A serine sits at the centre of this site, on a helix where two leucines lie close by and an arginine stands one turn away. It belongs to the target, a MerR family transcriptional regulator from Roseateles, and the binder is a 118-residue nanobody.

Target sequence: MSEAGLLIGELARRTGASVKALRLYESLGLIPAPRRRGSYRVYEPAHEEAVRFIRQAQAVGFRLQELQRLFFDHGPRPELGALLNAVRLKRQTLARERERLAHQDRLLLDCEAMLLSGRLEPLCEEFEREA

Starting nanobody: EVQLQESGGGLVQAGGSLRLSCAASGSLSRYSSWGWYRQAPGKQREVVAVIDDDDEAFYVDSVKGRFTISRDNAKNTVYLQMNSLKPEDTAVYYCNVINKKEPGKNEWGKGTLVTVSS

Predicted complex (target, then binder):
Amino acid sequence: MSEAGLLIGELARRTGASVKALRLYESLGLIPAPRRRGSYRVYEPAHEEAVRFIRQAQAVGFRLQELQRLFFDHGPRPELGALLNAVRLKRQTLARERERLAHQDRLLLDCEAMLLSGRLEPLCEEFEREA
Amino acid sequence: EVQLQESGGGLVQAGGSLRLSCAASGSLSRYSSWGWYRQAPGKQREVVAVIDDDDEAFYVDSVKGRFTISRDNAKNTVYLQMNSLKPEDTAVYYCNVINKKEPGKNEWGKGTLVTVSS
Repeated sequence: MSEAGLLIGELARRTGASVKALRLYESLGLIPAPRRRGSYRVYEPAHEEAVRFIRQAQAVGFRLQELQRLFFDHGPRPELGALLNAVRLKRQTLARERERLAHQDRLLLDCEAMLLSGRLEPLCEEFEREA
Repeated sequence: EVQLQESGGGLVQAGGSLRLSCAASGSLSRYSSWGWYRQAPGKQREVVAVIDDDDEAFYVDSVKGRFTISRDNAKNTVYLQMNSLKPEDTAVYYCNVINKKEPGKNEWGKGTLVTVSS
């Protein structure tokens, strides 16, 4: 049974977050202020869980500012409905980006075919018309 | 309950400087973060700079090297020095403080408009 909690360096190591990122999460209100032992921050398991959540959300494309707004609107433990809505909106955004990238790839495929045929002119006129 | 009052906004030409102030009506000791946020027309509010109770400051990349956040605990005031202003810095700037134990219980000022003309 540990009564000491974690210092910032160990929390960083366990979660993969930098020390500066951990301080930033606190400053943005994404995690509560840790206890102090003298000049040292002492973190609890709930802080580690919160940090892991933040990093997971960032890995799937959430920006810290989006997470901050969610936490300001719903608290640091948002209800499942709020989380579901945020995920659905992010998925919609990703779907639109996927369509945009697919369109770009189709245009590049056409350019590749022209280059392989030895035709240089007009090299990628479709980009100009589509622009 | 603290009340926040921003001041120092206005119209300035690109390349110019402004200093924003945020005065608090009470003690800042229960807060872990003091910050400046901005909202440009048609955009969502975004963080500009935050400073913690050890005076560590964090800045959004677009303002690094141009803006400096600071605080004066004796005056219960937070400052944002804005240098080399650009038209994209045009926004309403808000002061915010975050409670140490309950980060969802944060306090906002009314905002001050900064307009940077080209």

Numbering runs sequentially along each chain, without an antibody scheme. Every structure and effect on binding here is a computed guess, presumably a reasonable one, and none has been measured.

The serine is target S27, which meets binder S33 from CDR1 and V50 and F58 from CDR2. To one side, the CDR2 aspartates D52, D53 and D54 pair with the target arginines R23, R36 and R41. CDR3 lies along the target loop from G29 to A33 and reaches target F72, while the framework meets target Q65, Q68 and R69. This design is the first baseline, and any mutant that improves on the baseline replaces it.

## Mutant 1: K100R

In CDR3, K100R renders the binder stickier toward the target in the prediction. The lysine rests against target A33 and shares a backbone-to-backbone hydrogen bond with it, and the arginine does the same. Arginine spreads its positive charge over a broader, flatter group, but the unchanged contacts do not explain the gain. K100R joins the baseline.

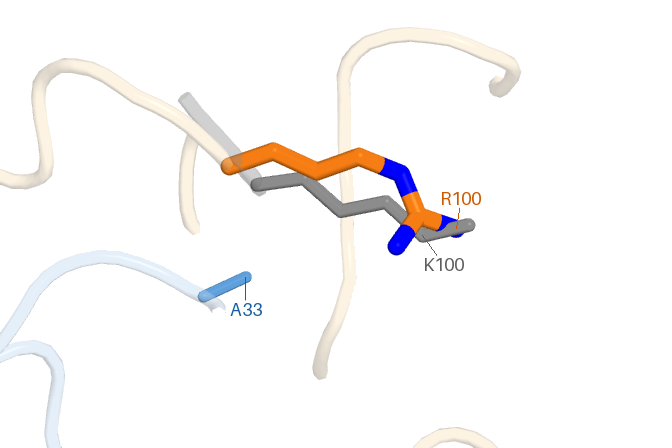
K100R beside target A33, with the old side chain in gray, the new one in orange and the target in blue. Throughout, dashed lines are the polar contacts of just the one model drawn; the text goes by what most predictions agree on, which may be fewer bonds.

## Mutant 2: D52Y

For the D52Y mutant, predicted affinity falls far below the baseline. In CDR2, D52 forms salt bridges with target R23 and R41, whereas the tyrosine version cannot be placed reliably on the target. Tyrosine removes the charge and adds a large, rigid ring, which may be hard to fit here. The baseline stands.

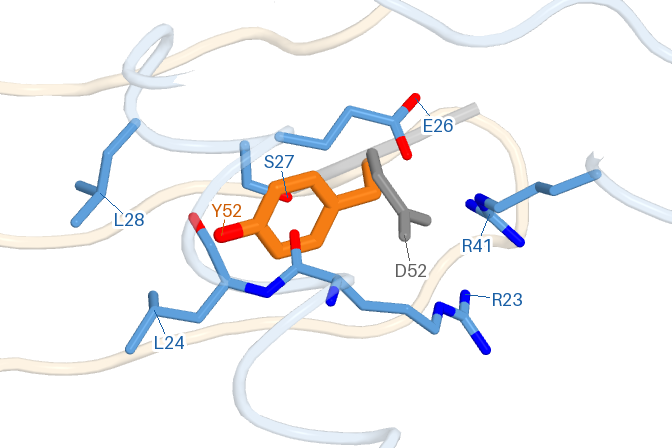
D52Y laid onto the baseline pose, near target R23, E26, S27 and R41.

## Mutant 3: D52S

With D52S, the computed affinity drops sharply. Serine gives up both salt bridges and only grazes target S27. Binder E56 picks up a salt bridge to target R23, but binder F58 loses its packing against target K20. Serine probably offers too little, in either charge or surface, to replace what the aspartate supplies, and it is not kept.

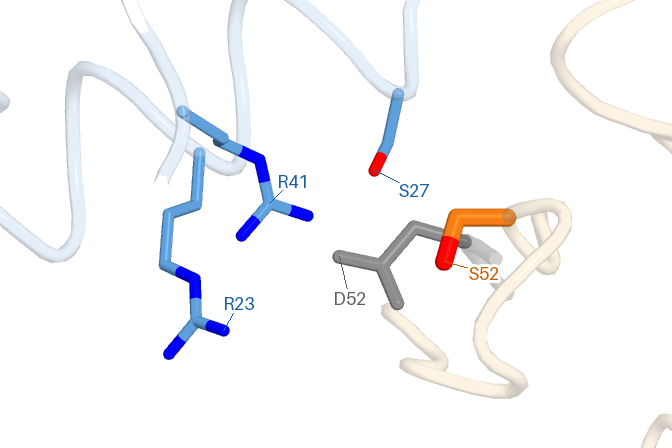
D52S with target R23, S27 and R41.

## Mutant 4: G104S

G104S keeps predicted affinity at about the baseline level. The CDR3 glycine brushes target F71 and F72, and the serine brushes target G75 instead. Binder I98 also settles against target L28, a contact seen in the starting design. Trading one marginal contact for another seems to matter little, so glycine stays.

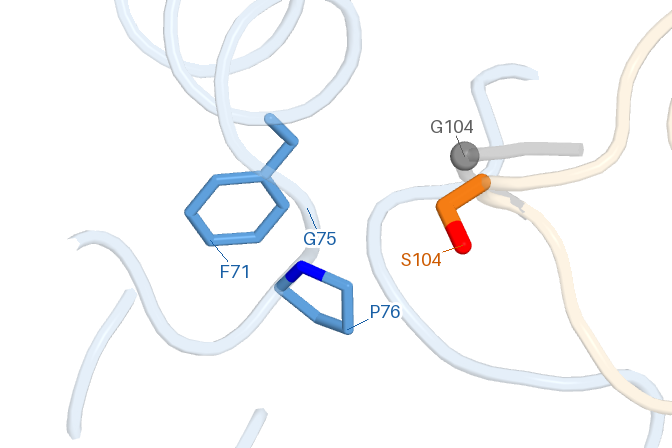
G104S near target F71, G75 and P76.

## Mutant 5: R100L

Swap in R100L and the nanobody is predicted to end up a weaker binder. Leucine makes only faint contact with target A33, and the backbone hydrogen bond is gone. Nearby, binder P103 moves from target P32 to P76.

Leucine has the same backbone atoms as arginine, so the lost bond suggests that the side chain helps determine how CDR3 sits. R100 is retained.

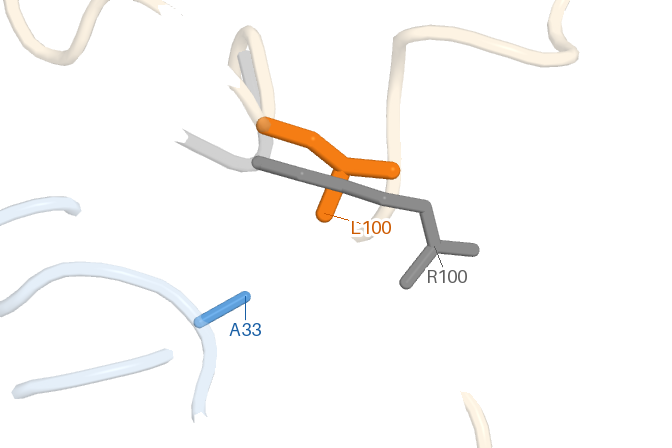
R100L beside target A33.

## Mutant 6: D52L and K101R

D52L in CDR2 with K101R in CDR3: likely a better binder than the baseline, by prediction. L52 exchanges the aspartate's salt bridges for packing against target R23, E26 and S27. Residue 101 only skims target P32, before and after.

The neighbours rearrange too. Binder E56 gains a salt bridge to target R23, and target R36 gains one from binder D53 while losing one from D54. Framework V47 adds a backbone hydrogen bond to target Q65. Plausibly, leucine covers the helix surface while the remaining acids satisfy the arginines, although this mutant alone cannot divide the credit between its mutations. Both enter the baseline.

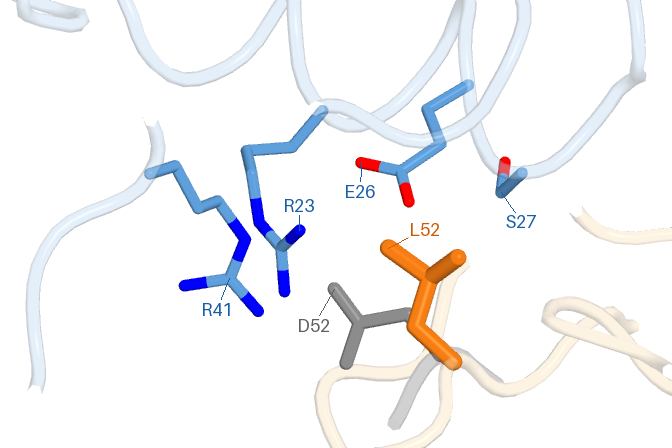
D52L with target R23, E26, S27 and R41.

## Mutant 7: N96Q

N96Q makes the modelled binder far less sticky. N96, at the base of CDR3, has only slight contact with target F72, and the glutamine mutant yields no trustworthy binding arrangement. So small a contact does not explain so large a loss, though the extra methylene might disturb the footing of the loop. Asparagine stays.

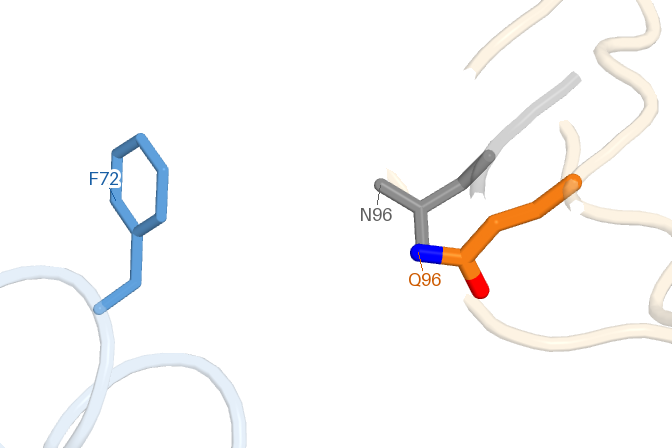
N96Q beside target F72.

## Mutant 8: D54Q and G104D

For the mutant carrying D54Q and G104D, expected affinity falls steeply. In the baseline, CDR2 residue D54 bridges to target R23 and R41, while G104 in CDR3 lies at the fringe of target F71 and P76. The mutant's placement is too uncertain to give new contacts.

Glutamine can hydrogen-bond to arginine but cannot balance its charge, and aspartate at 104 adds charge while restricting a flexible backbone. Either could be responsible, and neither is kept.

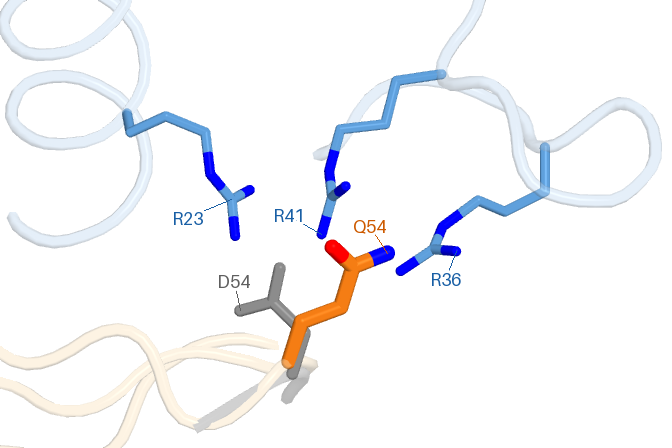
D54Q laid onto the baseline pose, with target R23, R36 and R41.

## Mutant 9: F58W and P103Q

With F58W and P103Q, predicted affinity again falls a long way. F58 in CDR2 lies across target K20, R23, L24 and S27, and P103 in CDR3 rests on target G29 and P32. No dependable complex emerges once both are replaced. The larger indole may fit the helix poorly, or losing proline may loosen CDR3, but the two effects cannot be separated. Both mutations are dropped.

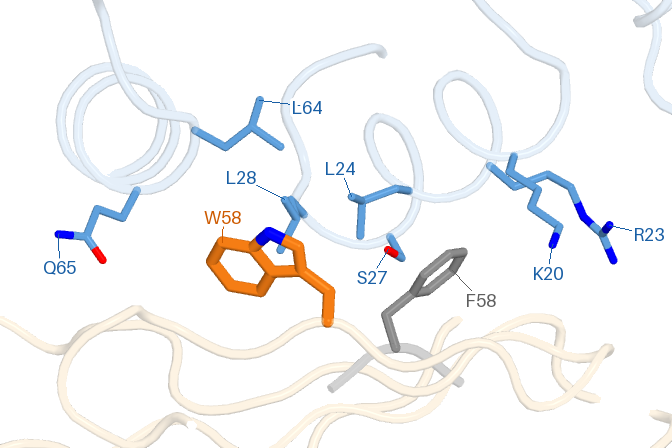
F58W among target residues including K20, R23, L24 and S27.

## Mutant 10: D55G

Against the baseline, D55G leaves computed affinity about level. Neither aspartate nor glycine holds a lasting contact with the target from this CDR2 position. Belonging to an acidic loop near arginines evidently does not make every acid important. With no clear gain, D55 remains.

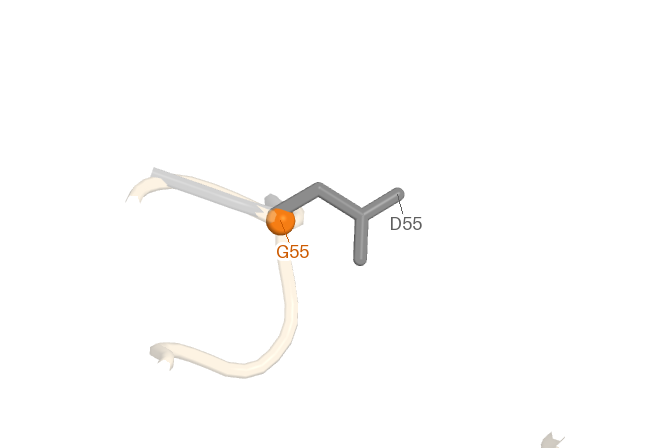
D55G, with no target residue close enough to be drawn.

## Mutant 11: D54E and R101P

Swap in D54E and R101P and the prediction is a much weaker binder. The baseline has salt bridges from D54 to target R23 and R41, plus a glancing contact between R101 and target P32. The mutant has no well-defined position on the target.

Glutamate keeps the charge but carries it farther out, which may spoil the pairing in CDR2. Equally, proline may bend CDR3 unfavourably. The cause stays open, and the baseline is unchanged.

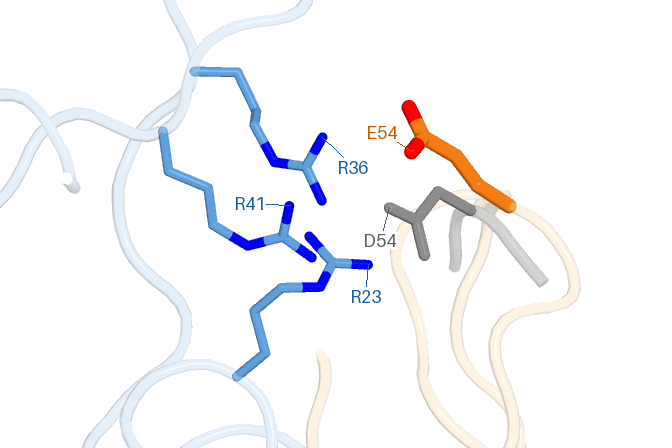
D54E with target R23, R36 and R41.

## Mutant 12: D53P

D53P in the binder: predicted to be far poorer than the baseline. Here D53 forms salt bridges with target R36 and R41, and the proline mutant cannot be positioned with confidence. Proline removes both the carboxylate and the backbone NH while constraining the turn, so the loss could reflect charge, CDR2 shape or both. D53 is kept.

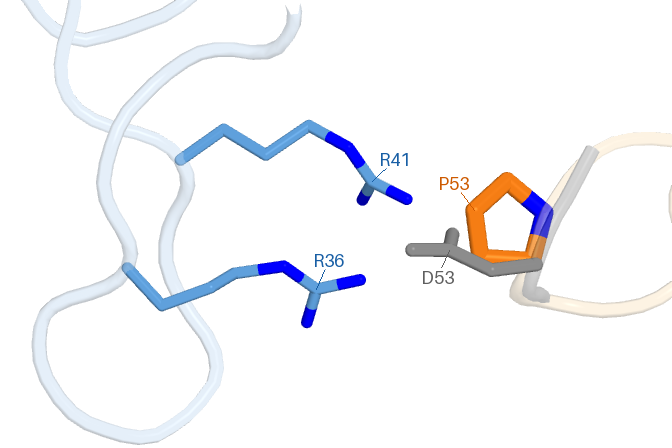
D53P laid onto the baseline pose, beside target R36 and R41.

## Mutant 13: N99P

N99P renders the modelled binder neither noticeably more nor less sticky. Neither residue at this CDR3 position makes a consistent target contact. The loop apparently accommodates proline here, even between the contacting binder residues I98 and R100, which illustrates how much the cost of a proline depends on its location. The mutation is not carried forward.

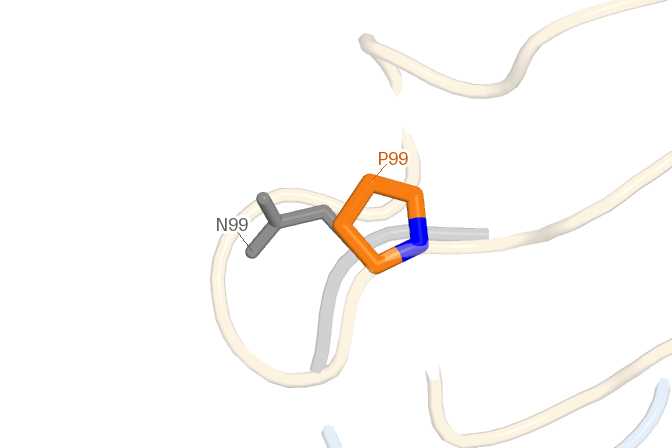
N99P, with no target residue near enough to show.

## Mutant 14: R100E

For R100E, predicted affinity sinks far below the baseline. R100 packs against target A33 and holds the backbone hydrogen bond, while glutamate leaves no reliable pose to inspect.

Arginine thus fares better than lysine at this position, neutral leucine worse than arginine, and acidic glutamate much worse. That pattern suggests a preference for a long, positive side chain, although no salt bridge accounts for it. Arginine stays.

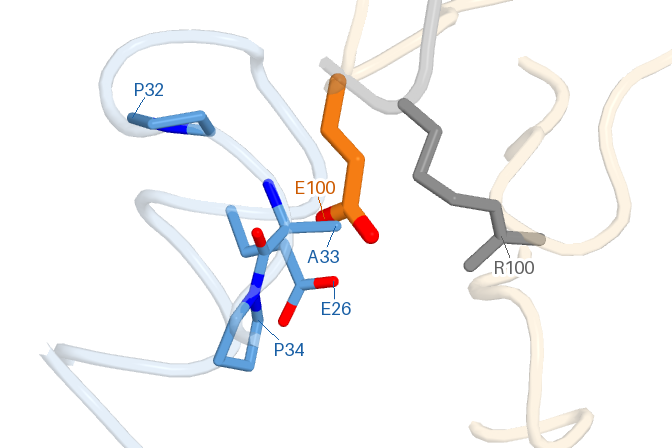
R100E laid onto the baseline pose, near target E26, P32, A33 and P34.

## Mutant 15: V50T

With V50T, the binder's predicted affinity rises. V50, at the start of CDR2, packs against target S27, and threonine keeps that packing while adding a hydrogen bond to the same serine. Threonine has nearly the shape of valine, with a hydroxyl in place of one methyl, so it probably gives the serine a polar partner without upsetting the fit.

Binder R101 also comes close to target R35, a potentially repulsive pairing, but the net result is favourable. V50T joins the baseline.

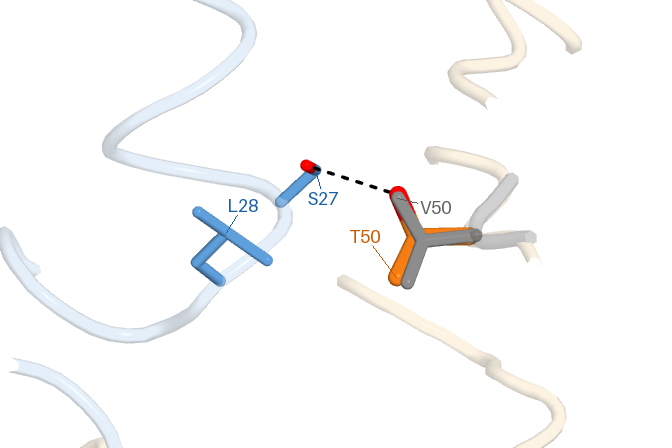
V50T beside target S27 and L28.

## Mutant 16: L52D

Relative to the new baseline, L52D greatly lowers computed affinity. The restored aspartate recovers its salt bridges to target R23 and R41 but surrenders leucine's packing on target R23, E26 and S27. Binder F58 also loses contact with target S27. Binder R100 gains packing on target A33 and binder R101 moves away from target R35, yet these changes do not compensate.

Because R101 is still present, this reversal isolates position 52. In this background, leucine's packing appears to be worth more than the aspartate's salt bridges, perhaps because neighbouring acids can already serve those arginines. L52 stays.

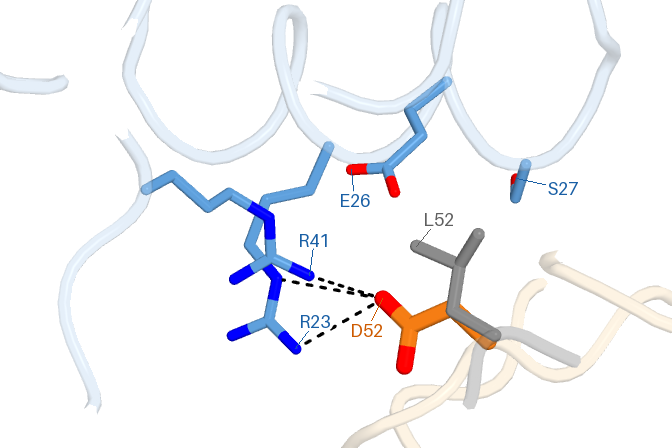
L52D with target R23, E26, S27 and R41.

## Mutant 17: G104T

Swap in G104T and the nanobody is expected to bind much like the baseline. The CDR3 glycine scarcely reaches target P76, whereas threonine packs against target G75, and binder R101 no longer sits close to target R35. Both changes look helpful, yet neither shows up as a clear gain. As with serine, this peripheral position seems to tolerate a small polar residue without rewarding it, and glycine is retained.

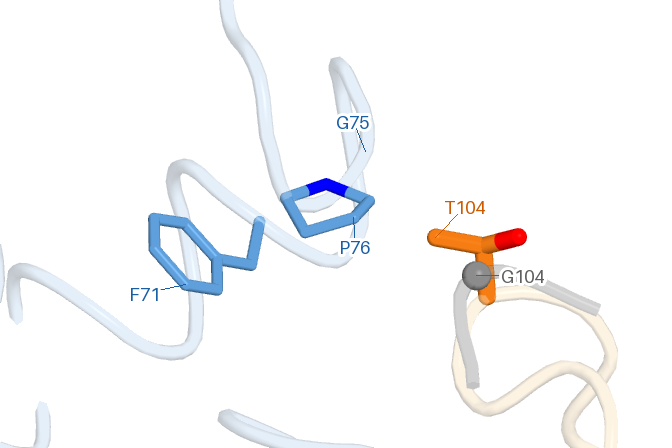
G104T near target F71, G75 and P76.

## The resulting design

The best design overall is mutant 15, which carries V50T, D52L, K100R and K101R. It is predicted to bind far better than the starting nanobody, with moderate confidence in the modelled interface.

Final sequence: EVQLQESGGGLVQAGGSLRLSCAASGSLSRYSSWGWYRQAPGKQREVVATILDDDEAFYVDSVKGRFTISRDNAKNTVYLQMNSLKPEDTAVYYCNVINRREPGKNEWGKGTLVTVSS

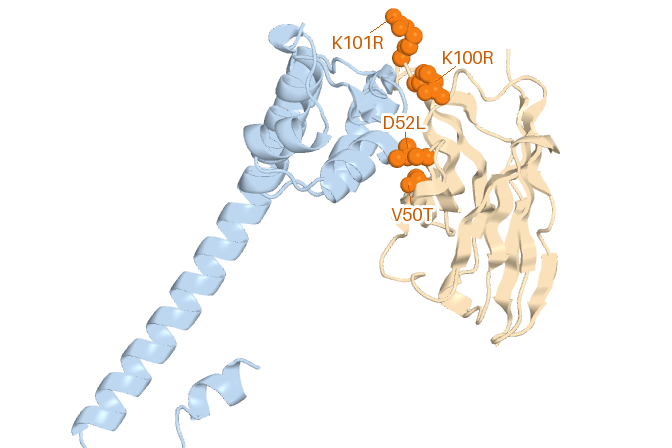
The whole final complex, with the target in pale blue, the binder in pale orange and the side chains that differ from the start as orange spheres.

## What this target wants

Around target S27, the predictions favour close packing with well-placed hydroxyls. Binder S33 and T50 supply hydrogen bonds, while L52 and F58 cover the helix. Position 52 does best with a medium-sized hydrophobic side chain. The target arginines R23, R36 and R41 are met by the binder acids D53, D54 and E56, though D54 is only ever mutated alongside another residue and E56 is untested.

In CDR3, the predictions favour arginine at 100, with its backbone bonded to target A33, and asparagine at 96. Binder I98 and P103 pack around target G29, binder N106 and W108 meet target F72, and framework Y37, Q44 and V47 contact target Q68, R69 and Q65.

The changes to avoid, on these predictions, are tyrosine, serine or a return to aspartate at 52, proline at 53, glutamine at 96, and leucine or glutamate at 100. The pairs D54Q with G104D, D54E with R101P, and F58W with P103Q are also disfavoured, without showing which member is responsible. D55G, N99P, G104S and G104T, at positions with little or no target contact, are tolerated but bring no clear predicted gain.